# An antibody Fv against Pseudaeromonas Crl

The starting design was an antibody Fv that sat across a helix and a strand of the sigma factor-binding protein Crl from Pseudaeromonas.

Target sequence: MSAMHPNGRHTQDAFMQLGPYLRPEQSDSQRYFFDCLEVCLNLKHEPELREFWGWWLELTPCDSGFAMKSEFGLFSKEGIWEACTPPAKHKAALGASRQQFLGRLEALLTKWQMALVESRPAPASQPDEQPSAEPA

Starting design: VH: QVQLVESGGGLVQPGRSLRLSCAASGFTISDHAMHWVRQVPGKGLEWVSGISVYGSVTVYADFVKGRFTIARDNAKNSLFLQMNSLRAEDTALYYCAKPGGVLFRINGPMDVWGQGTTVTVSS VL: AIQMTQSPSSLSASVGDRVTITCRTSQTINKYLNWYQQKPGKAPKLLIYDASTLQSGVPSRFSGSGYGTDFTLTISSLQPEDFATYFCQQSYSLLLAFGQGTKVEIK

Predicted structure:
Amino acid sequence: MSAMHPNGRHTQDAFMQLGPYLRPEQSDSQRYFFDCLEVCLNLKHEPELREFWGWWLELTPCDSGFAMKSEFGLFSKEGIWEACTPPAKHKAALGASRQQFLGRLEALLTKWQMALVESRPAPASQPDEQPSAEPA
Amino acid sequence: QVQLVESGGGLVQPGRSLRLSCAASGFTISDHAMHWVRQVPGKGLEWVSGISVYGSVTVYADFVKGRFTIARDNAKNSLFLQMNSLRAEDTALYYCAKPGGVLFRINGPMDVWGQGTTVTVSS
Amino acid sequence: AIQMTQSPSSLSASVGDRVTITCRTSQTINKYLNWYQQKPGKAPKLLIYDASTLQSGVPSRFSGSGYGTDFTLTISSLQPEDFATYFCQQSYSLLLAFGQGTKVEIK
């Protein structure tokens, strides 16, 4: 099945309606990037030095709909996502936040008759690939 | 090692209710869509209902719509089917099944099946 | 819902025979047609998905073909363990559907 993808403007507008997580400056018709800065580690620091536990999520168009990659991690003061395991005390809130978003995404894509598929890493013989933070 | 086990079937009068359960082991259902499929003995397979990975989308065959409710409880690694207003034609062996391949796709080939639980609706 | 029609409803064959089963759909389902084998008292077993892709662990004597509305399952040389009922299933629509089945019996 070849999914009938909406045009990029229509897709971006719909993704904006899923919550405040879409990063338009890091998104285009070939890749949509979302992130959620859920828990601030150092609220008393200057805003530009604050770091957050959260998650990011990337969608790329594919034949059946969209392929997805997502990770929990740390949004560093350098403005990039780092692959760090969040503290156990925050895992429930982070998980619930992402699950709620994924439910809304799932419903939207189902309305478009599209699948959400896991973007599989390269074959097992390749090194772990961490998603690079898209340009901060 | 991957296994689905249905339970909760039995003999019930028309108009009554039953709740079927499906327990998964060897994998977590939280990563998969899940389905119920039924089969009248000696007859073909009938798809009954499906639920998406995150539970936000549920779909039903027309012959059960409004009477059956599919649900999942990821913490219990279990799928459920609440069957209300049961009719004689609901008599069947009920399987739970999961699609393989695409992780989040509701509609796909079913690569893991349980052994089924029998529902008999009779006066 | 998409209507699924299998032919034949049953057939008798001998070990070594080539067996062909067809499935027709009421509208195009592209390649999203799957085949299952079911033996008495057992759950269905996935044989072929997406018209022609063989499921892991399924013998190469099974093959599938088709696109659109007409699909075929072929068993090139029937074995004693292949006497069973075979079902097609579309996974194109959110409303899944199965064919009525084809029983393959020993002649």

Residues are numbered sequentially along each chain, not by an antibody scheme. Heavy-chain CDR-H2 lay along the target helix from Gln99 to Thr110, hydrogen-bonding to its Glu106, while CDR-H3 covered the target strand from Ala115 to Glu118. The light chain reached target Met1 and Thr110.

All structures and binding changes here were computed, not measured. Each design was made from, and compared with, the best one so far, called the parent.

## CDR-H2 at the helix

Heavy-chain p.Ser56Gly increased predicted affinity. The serine had hydrogen-bonded to target Glu106 and the backbone of target Gly103, whereas glycine bound Glu106 through its own backbone. The Fv shifted, and heavy-chain Phe104 gained a backbone hydrogen bond with target Leu116. Removing the side chain probably let both loops seat better. This design became the parent.

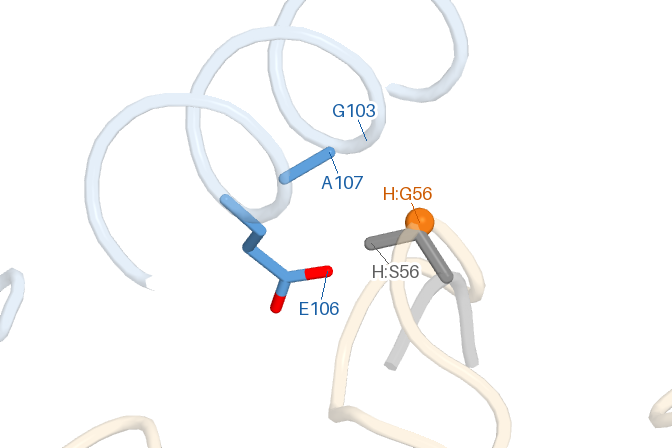
Heavy-chain p.Ser56Gly by target Gly103, Glu106 and Ala107, with the old side chain gray, the new one orange and target residues blue. Only one of the repeated predictions is pictured each time, with dashes for its possible hydrogen bonds; the discussion ignores those that don't recur across predictions.

Heavy-chain p.Gly56Ser and p.Asn107Pro, with light-chain p.Ser91Gly, brought a predicted loss. The complex could not be modelled reliably. Serine had been accommodated at the start, and the other two positions had no stable target contact, so altered loop shape may have contributed. The parent was kept.

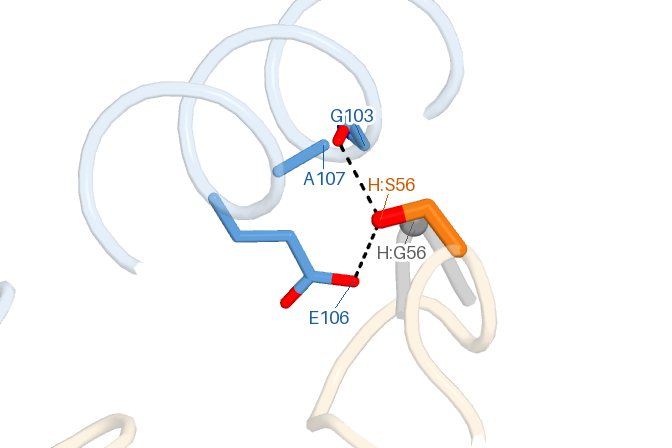
Heavy-chain p.Gly56Ser by target Gly103, Glu106 and Ala107.

## CDR-H3 along the strand

Heavy-chain p.Val53Asn and p.Phe104Lys gave a large predicted gain. The asparagine kept the valine's backbone bond to target Glu106. The lysine retained the phenylalanine's backbone bond and packing with target Leu116, and added a salt bridge to target Glu118. A long side chain with a charged tip suits a partly greasy, partly acidic surface, which is the likelier explanation, although neither replacement was tested alone. Both were carried forward.

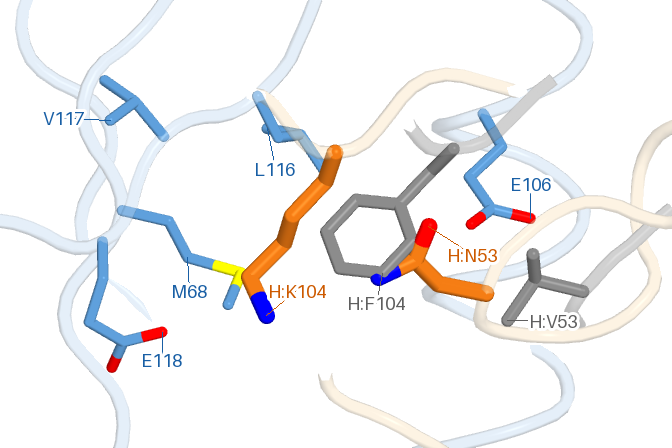
Heavy-chain p.Phe104Lys and p.Val53Asn with target Met68, Glu106 and Leu116 to Glu118.

Predicted affinity increased with heavy-chain p.Pro99Val, p.Val102Arg and p.Leu103Ile. Arginine traded the valine's packing against target Val117 for a hydrogen bond to the backbone of target Glu118. Isoleucine took over Val117 and reached target Ser64, where leucine had rested on target Ala115. Heavy-chain position 99 stayed off the target. The loop apparently gained a polar anchor without uncovering the strand, and this became the parent.

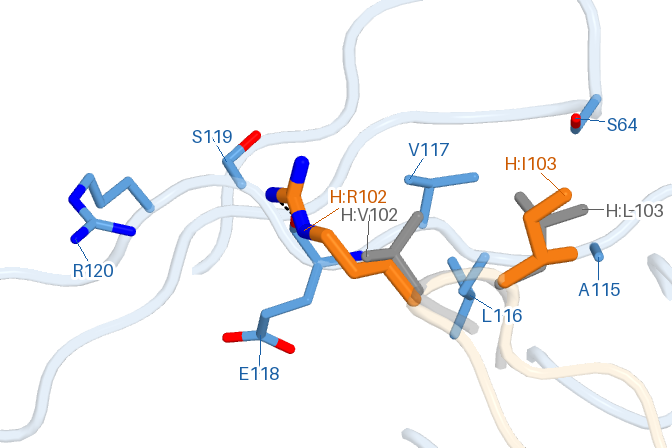
Heavy-chain p.Val102Arg and p.Leu103Ile by target Ser64 and Ala115 to Arg120, with the old binder overlaid on the new pose.

A large predicted loss followed heavy-chain p.Arg102Lys and p.Arg105Gly. The arginines' contacts with target Glu118 and Ala115, respectively, disappeared, and heavy-chain Ile103 left target Ser64. Lysine preserves charge but lacks arginine's reach and forked hydrogen-bonding group, while glycine has no side chain to pack. Either could have mattered, and neither was retained.

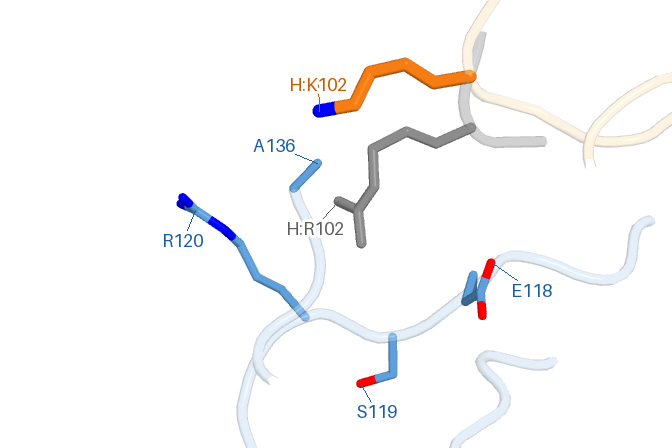
Heavy-chain p.Arg102Lys near target Glu118, Ser119 and Arg120.

## The heavy-chain loops and the target's tail

Heavy-chain p.Ser52Gly, p.Ile103Val and p.Pro109Ala, together with light-chain p.Asp50Glu, produced a predicted gain. Glycine gave up the serine's hydrogen bond to target Glu106, but heavy-chain Gly55 now bound that glutamate through its backbone and heavy-chain Val57 leaned against it. The new valine kept the isoleucine's contacts and added target Gln130; the alanine, like the proline, made none.

Unlike the aspartate, the light-chain glutamate reached target Pro131, though it also approached the like charge of target Glu129. A closer fit around Glu106 may have outweighed that repulsion. All four replacements passed into the new parent.

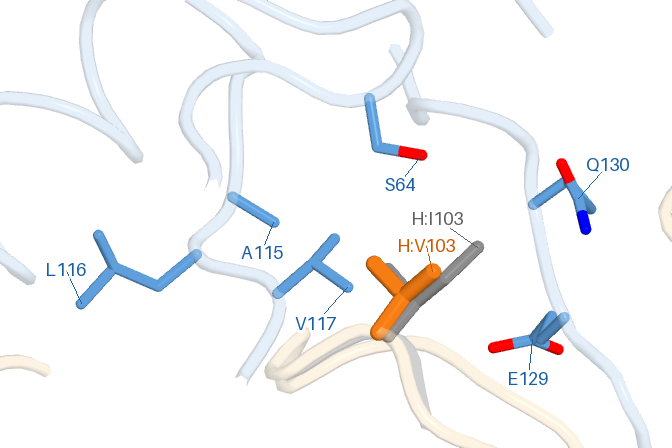
Heavy-chain p.Ile103Val by target Ser64, Val117 and Gln130, with the old binder overlaid on the new pose.

Heavy-chain p.Lys104Phe and p.Ala109Glu decreased predicted affinity. Phenylalanine kept the backbone pairing with target Leu116 but could not form the salt bridge to target Glu118, and heavy-chain Arg102 lost its bond to that residue's backbone. This supported a role for the lysine's charge, although the added glutamate, itself off the target, may have disturbed the loop. The parent stood.

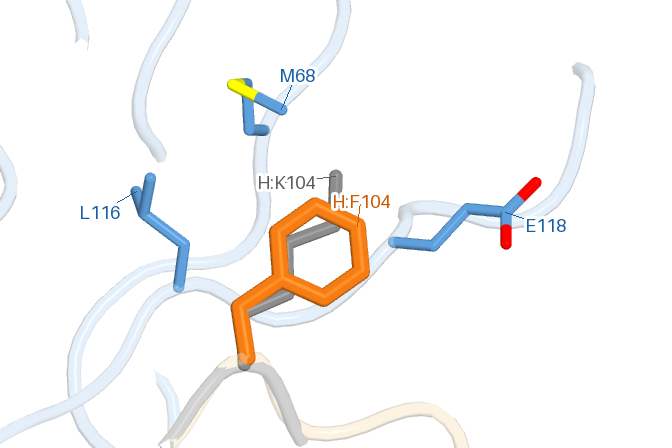
Heavy-chain p.Lys104Phe with target Met68, Leu116 and Glu118.

With heavy-chain p.Val57Ser, p.Val99Asn and p.Arg105Ile, predicted affinity decreased sharply. Serine hydrogen-bonded to target Glu106 and Thr110 but surrendered the valine's packing against target Glu106 and Ala107. Isoleucine kept the arginine's contact with target Ala115 and added target Pro131, while the asparagine stayed off the target. Heavy-chain Arg102 and Val103 lost their holds on target Glu118 and Ser64, for which the new contacts seemingly did not compensate. The design was dropped.

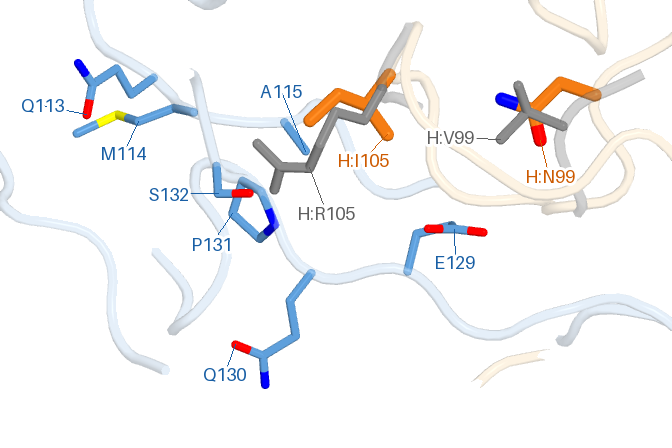
Heavy-chain p.Arg105Ile and p.Val99Asn near target Ala115, Gln130 and Pro131.

Heavy-chain p.Gly101Ser with light-chain p.Ser93Leu led to a predicted loss. Both positions had only grazed the target's tail; afterwards the serine brushed target Ser132 and the leucine made no lasting contact. Heavy-chain Arg102 moved from target Glu118 to Ser132, and heavy-chain Val103 left target Ser64. The glycine may have permitted a favorable CDR-H3 shape. Neither replacement was kept.

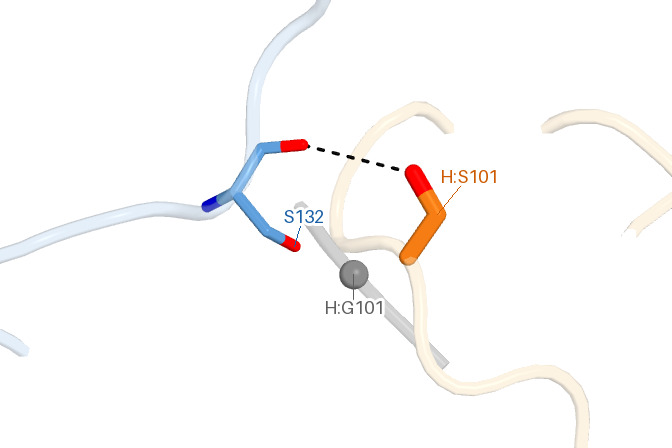
Heavy-chain p.Gly101Ser near target Ser132, with the old binder overlaid on the new pose.

## The helix face and the light-chain rim

On its own, heavy-chain p.Gly52Arg caused a large predicted loss. The glycine had sat just within reach of target Glu106, and with arginine no dependable placement of the Fv emerged. Despite the complementary charge, there was probably no room for so large a side chain. Glycine stayed.

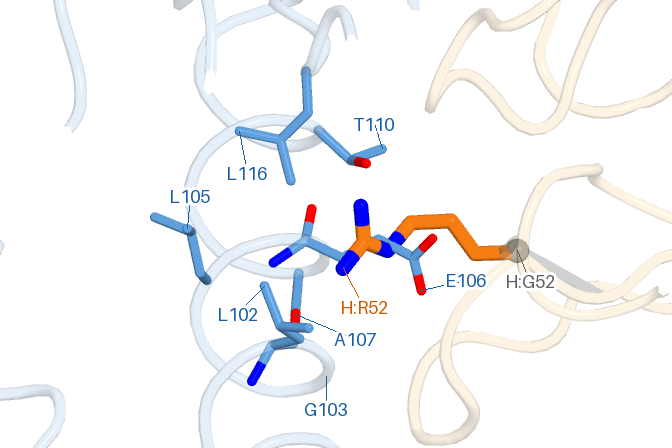
Heavy-chain p.Gly52Arg overlaid on the parent's pose, by target Leu102, Glu106 and Thr110.

Predicted affinity decreased steeply with heavy-chain p.Tyr54Phe and p.Gly101His plus light-chain p.Glu50Lys and p.Tyr92Leu. Phenylalanine kept the tyrosine's helix contacts and added target Gln99. The histidine skimmed the tail, the lysine replaced a like-charge pairing with packing against target Asp128 and Glu129, and the leucine met target Pro131.

However, heavy-chain Arg102, heavy-chain Val103 and light-chain Leu94 let go of target Glu118, Ser64 and Thr110, respectively. Tail contacts appeared to be a poor exchange for these, and the parent was retained.

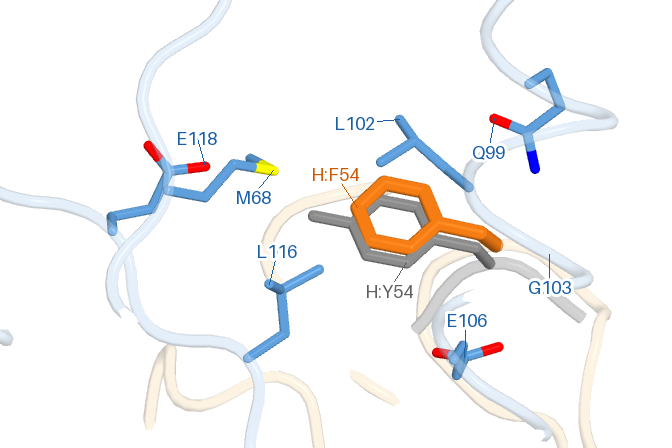
Heavy-chain p.Tyr54Phe by target Gln99, Leu102 and Glu106.

Heavy-chain p.Gly52Ala and light-chain p.Leu94Lys amounted to a predicted loss. Alanine pressed against target Glu106 more than glycine had, while lysine largely relinquished the leucine's contact with target Thr110. Either crowding at the glutamate or weaker hydrophobic packing could explain it. Both were discarded.

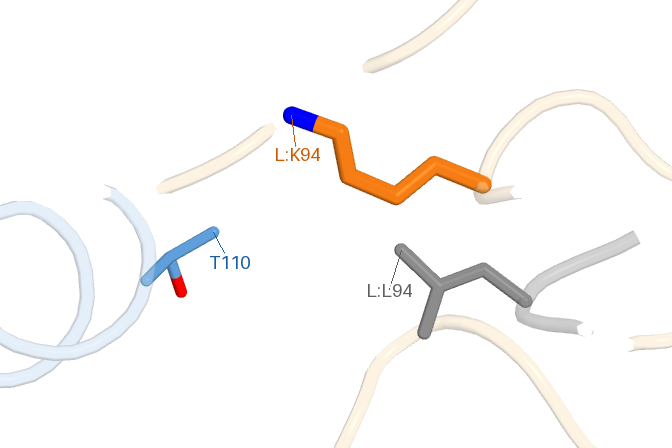
Light-chain p.Leu94Lys beside target Thr110.

Light-chain p.Tyr92Arg left predicted affinity essentially unchanged. The tyrosine had only brushed target Glu134, and arginine found no stable partner despite that nearby acid. The parent remained.

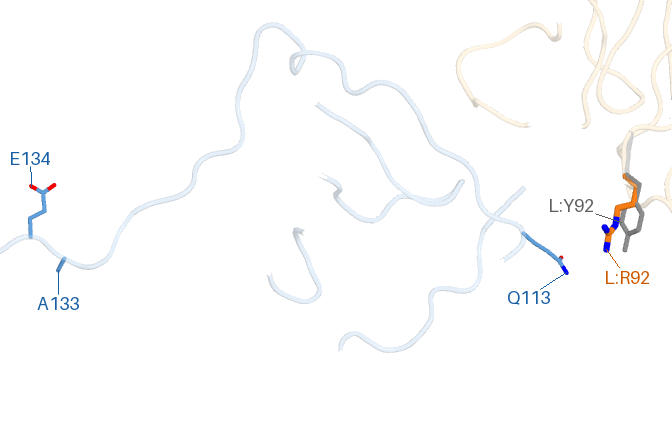
Light-chain p.Tyr92Arg near target Gln113, Ala133 and Glu134.

Heavy-chain p.Gly56Thr and p.Arg105Lys, with light-chain p.Glu50Asp and p.Leu94Ile, resulted in a large predicted loss. Threonine bound target Gly103 and Glu106 much as the original serine had, in place of glycine's backbone bond. Lysine still touched target Ala115, but aspartate lost target Pro131 and isoleucine scarcely reached target Thr110. Heavy-chain Asn74 and Val103 also lost packing against target Gln99 and Ser64. Several modest changes apparently added up to a poorer fit, and none was adopted.

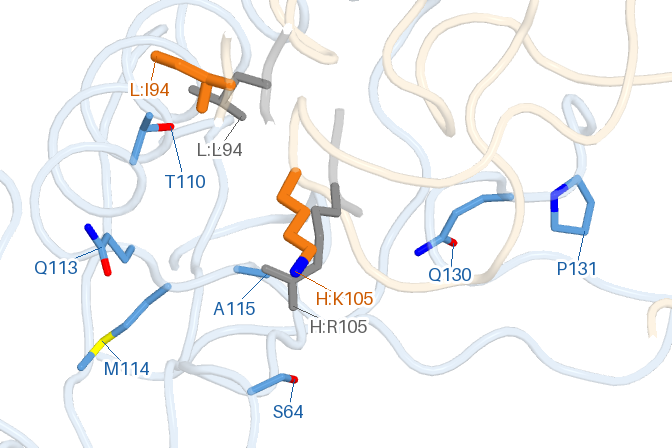
Heavy-chain p.Arg105Lys and light-chain p.Leu94Ile with target Thr110, Ala115 and Pro131.

Heavy-chain p.Tyr54Arg, p.Gly55Met and p.Gly56Arg greatly decreased predicted affinity. The original residues had all bound target Glu106 through their backbones, and the new complex could not be placed with any certainty. Long side chains probably obstructed this tight turn. The parent was kept.

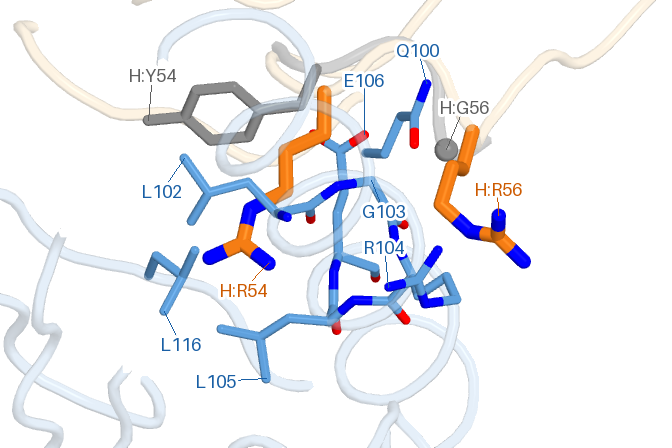
Heavy-chain p.Tyr54Arg and p.Gly56Arg overlaid on the parent's pose, by target Leu102, Gly103 and Glu106.

Light-chain p.Tyr32Ala made no appreciable difference to predicted affinity. The tyrosine had only glanced off target Ser132, so losing the ring and that contact apparently cost little. It was not carried forward.

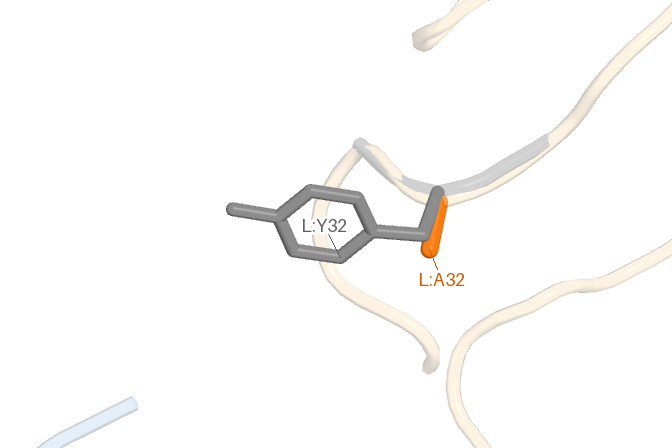
Light-chain p.Tyr32Ala, with the old binder overlaid on the new pose and no target residue near enough to draw.

Heavy-chain p.Tyr54His, p.Arg105Met and p.Asp111Ser yielded a large predicted loss. The tyrosine had covered target Leu102 and the arginine target Ala115, while the aspartate had no regular contact. No trustworthy arrangement emerged, so the contacts could not identify the cause, and the design was set aside.

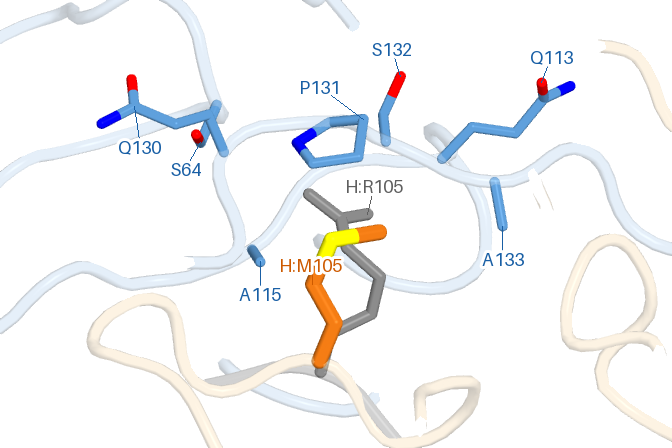
Heavy-chain p.Arg105Met overlaid on the parent's pose, near target Gln113, Ala115 and Pro131.

## The complete interface

The best design carried heavy-chain p.Ser52Gly, p.Val53Asn, p.Ser56Gly, p.Pro99Val, p.Val102Arg, p.Leu103Val, p.Phe104Lys and p.Pro109Ala, with light-chain p.Asp50Glu. It showed a large predicted gain over the start, and its interface was modelled with confidence.

Final design: VH: QVQLVESGGGLVQPGRSLRLSCAASGFTISDHAMHWVRQVPGKGLEWVSGIGNYGGVTVYADFVKGRFTIARDNAKNSLFLQMNSLRAEDTALYYCAKVGGRVKRINGAMDVWGQGTTVTVSS VL: AIQMTQSPSSLSASVGDRVTITCRTSQTINKYLNWYQQKPGKAPKLLIYEASTLQSGVPSRFSGSGYGTDFTLTISSLQPEDFATYFCQQSYSLLLAFGQGTKVEIK

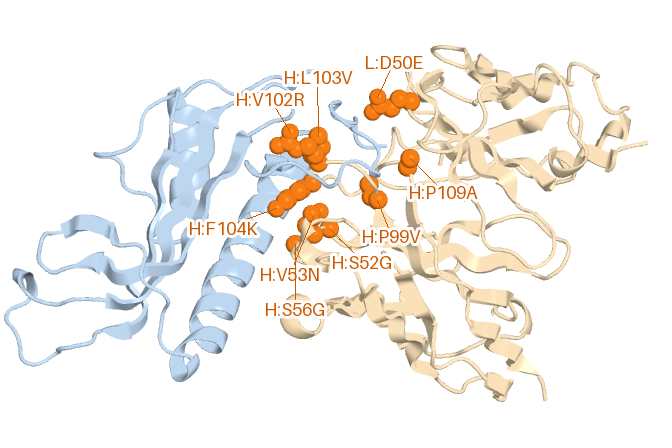
The final complex, with the target pale blue, the binder pale orange and side chains differing from the start as orange spheres.

At the helix, the predictions favored cradling target Glu106 with the backbone of heavy-chain residues 53 to 56, with glycines at 52, 55 and 56 leaving room. Heavy-chain Tyr54 against target Leu102, heavy-chain Val57 against target Ala107 and Thr110, and light-chain Leu94 against Thr110 supplied the surrounding packing.

At the strand, they favored heavy-chain Arg102 bonding to the backbone of target Glu118 and Arg120, a branched hydrophobic residue at heavy-chain 103 over target Ser64 and Val117, and heavy-chain Lys104 pairing with target Leu116 and Glu118. Heavy-chain Arg105 seemed worth keeping too: every design replacing it, or heavy-chain Tyr54, had a large predicted loss, though always alongside other replacements.

The predictions argued against bulk in the CDR-H2 turn, even when positively charged, and against pursuing the target's acidic tail at the expense of the strand. Light-chain positions 32 and 92 appeared to contribute little.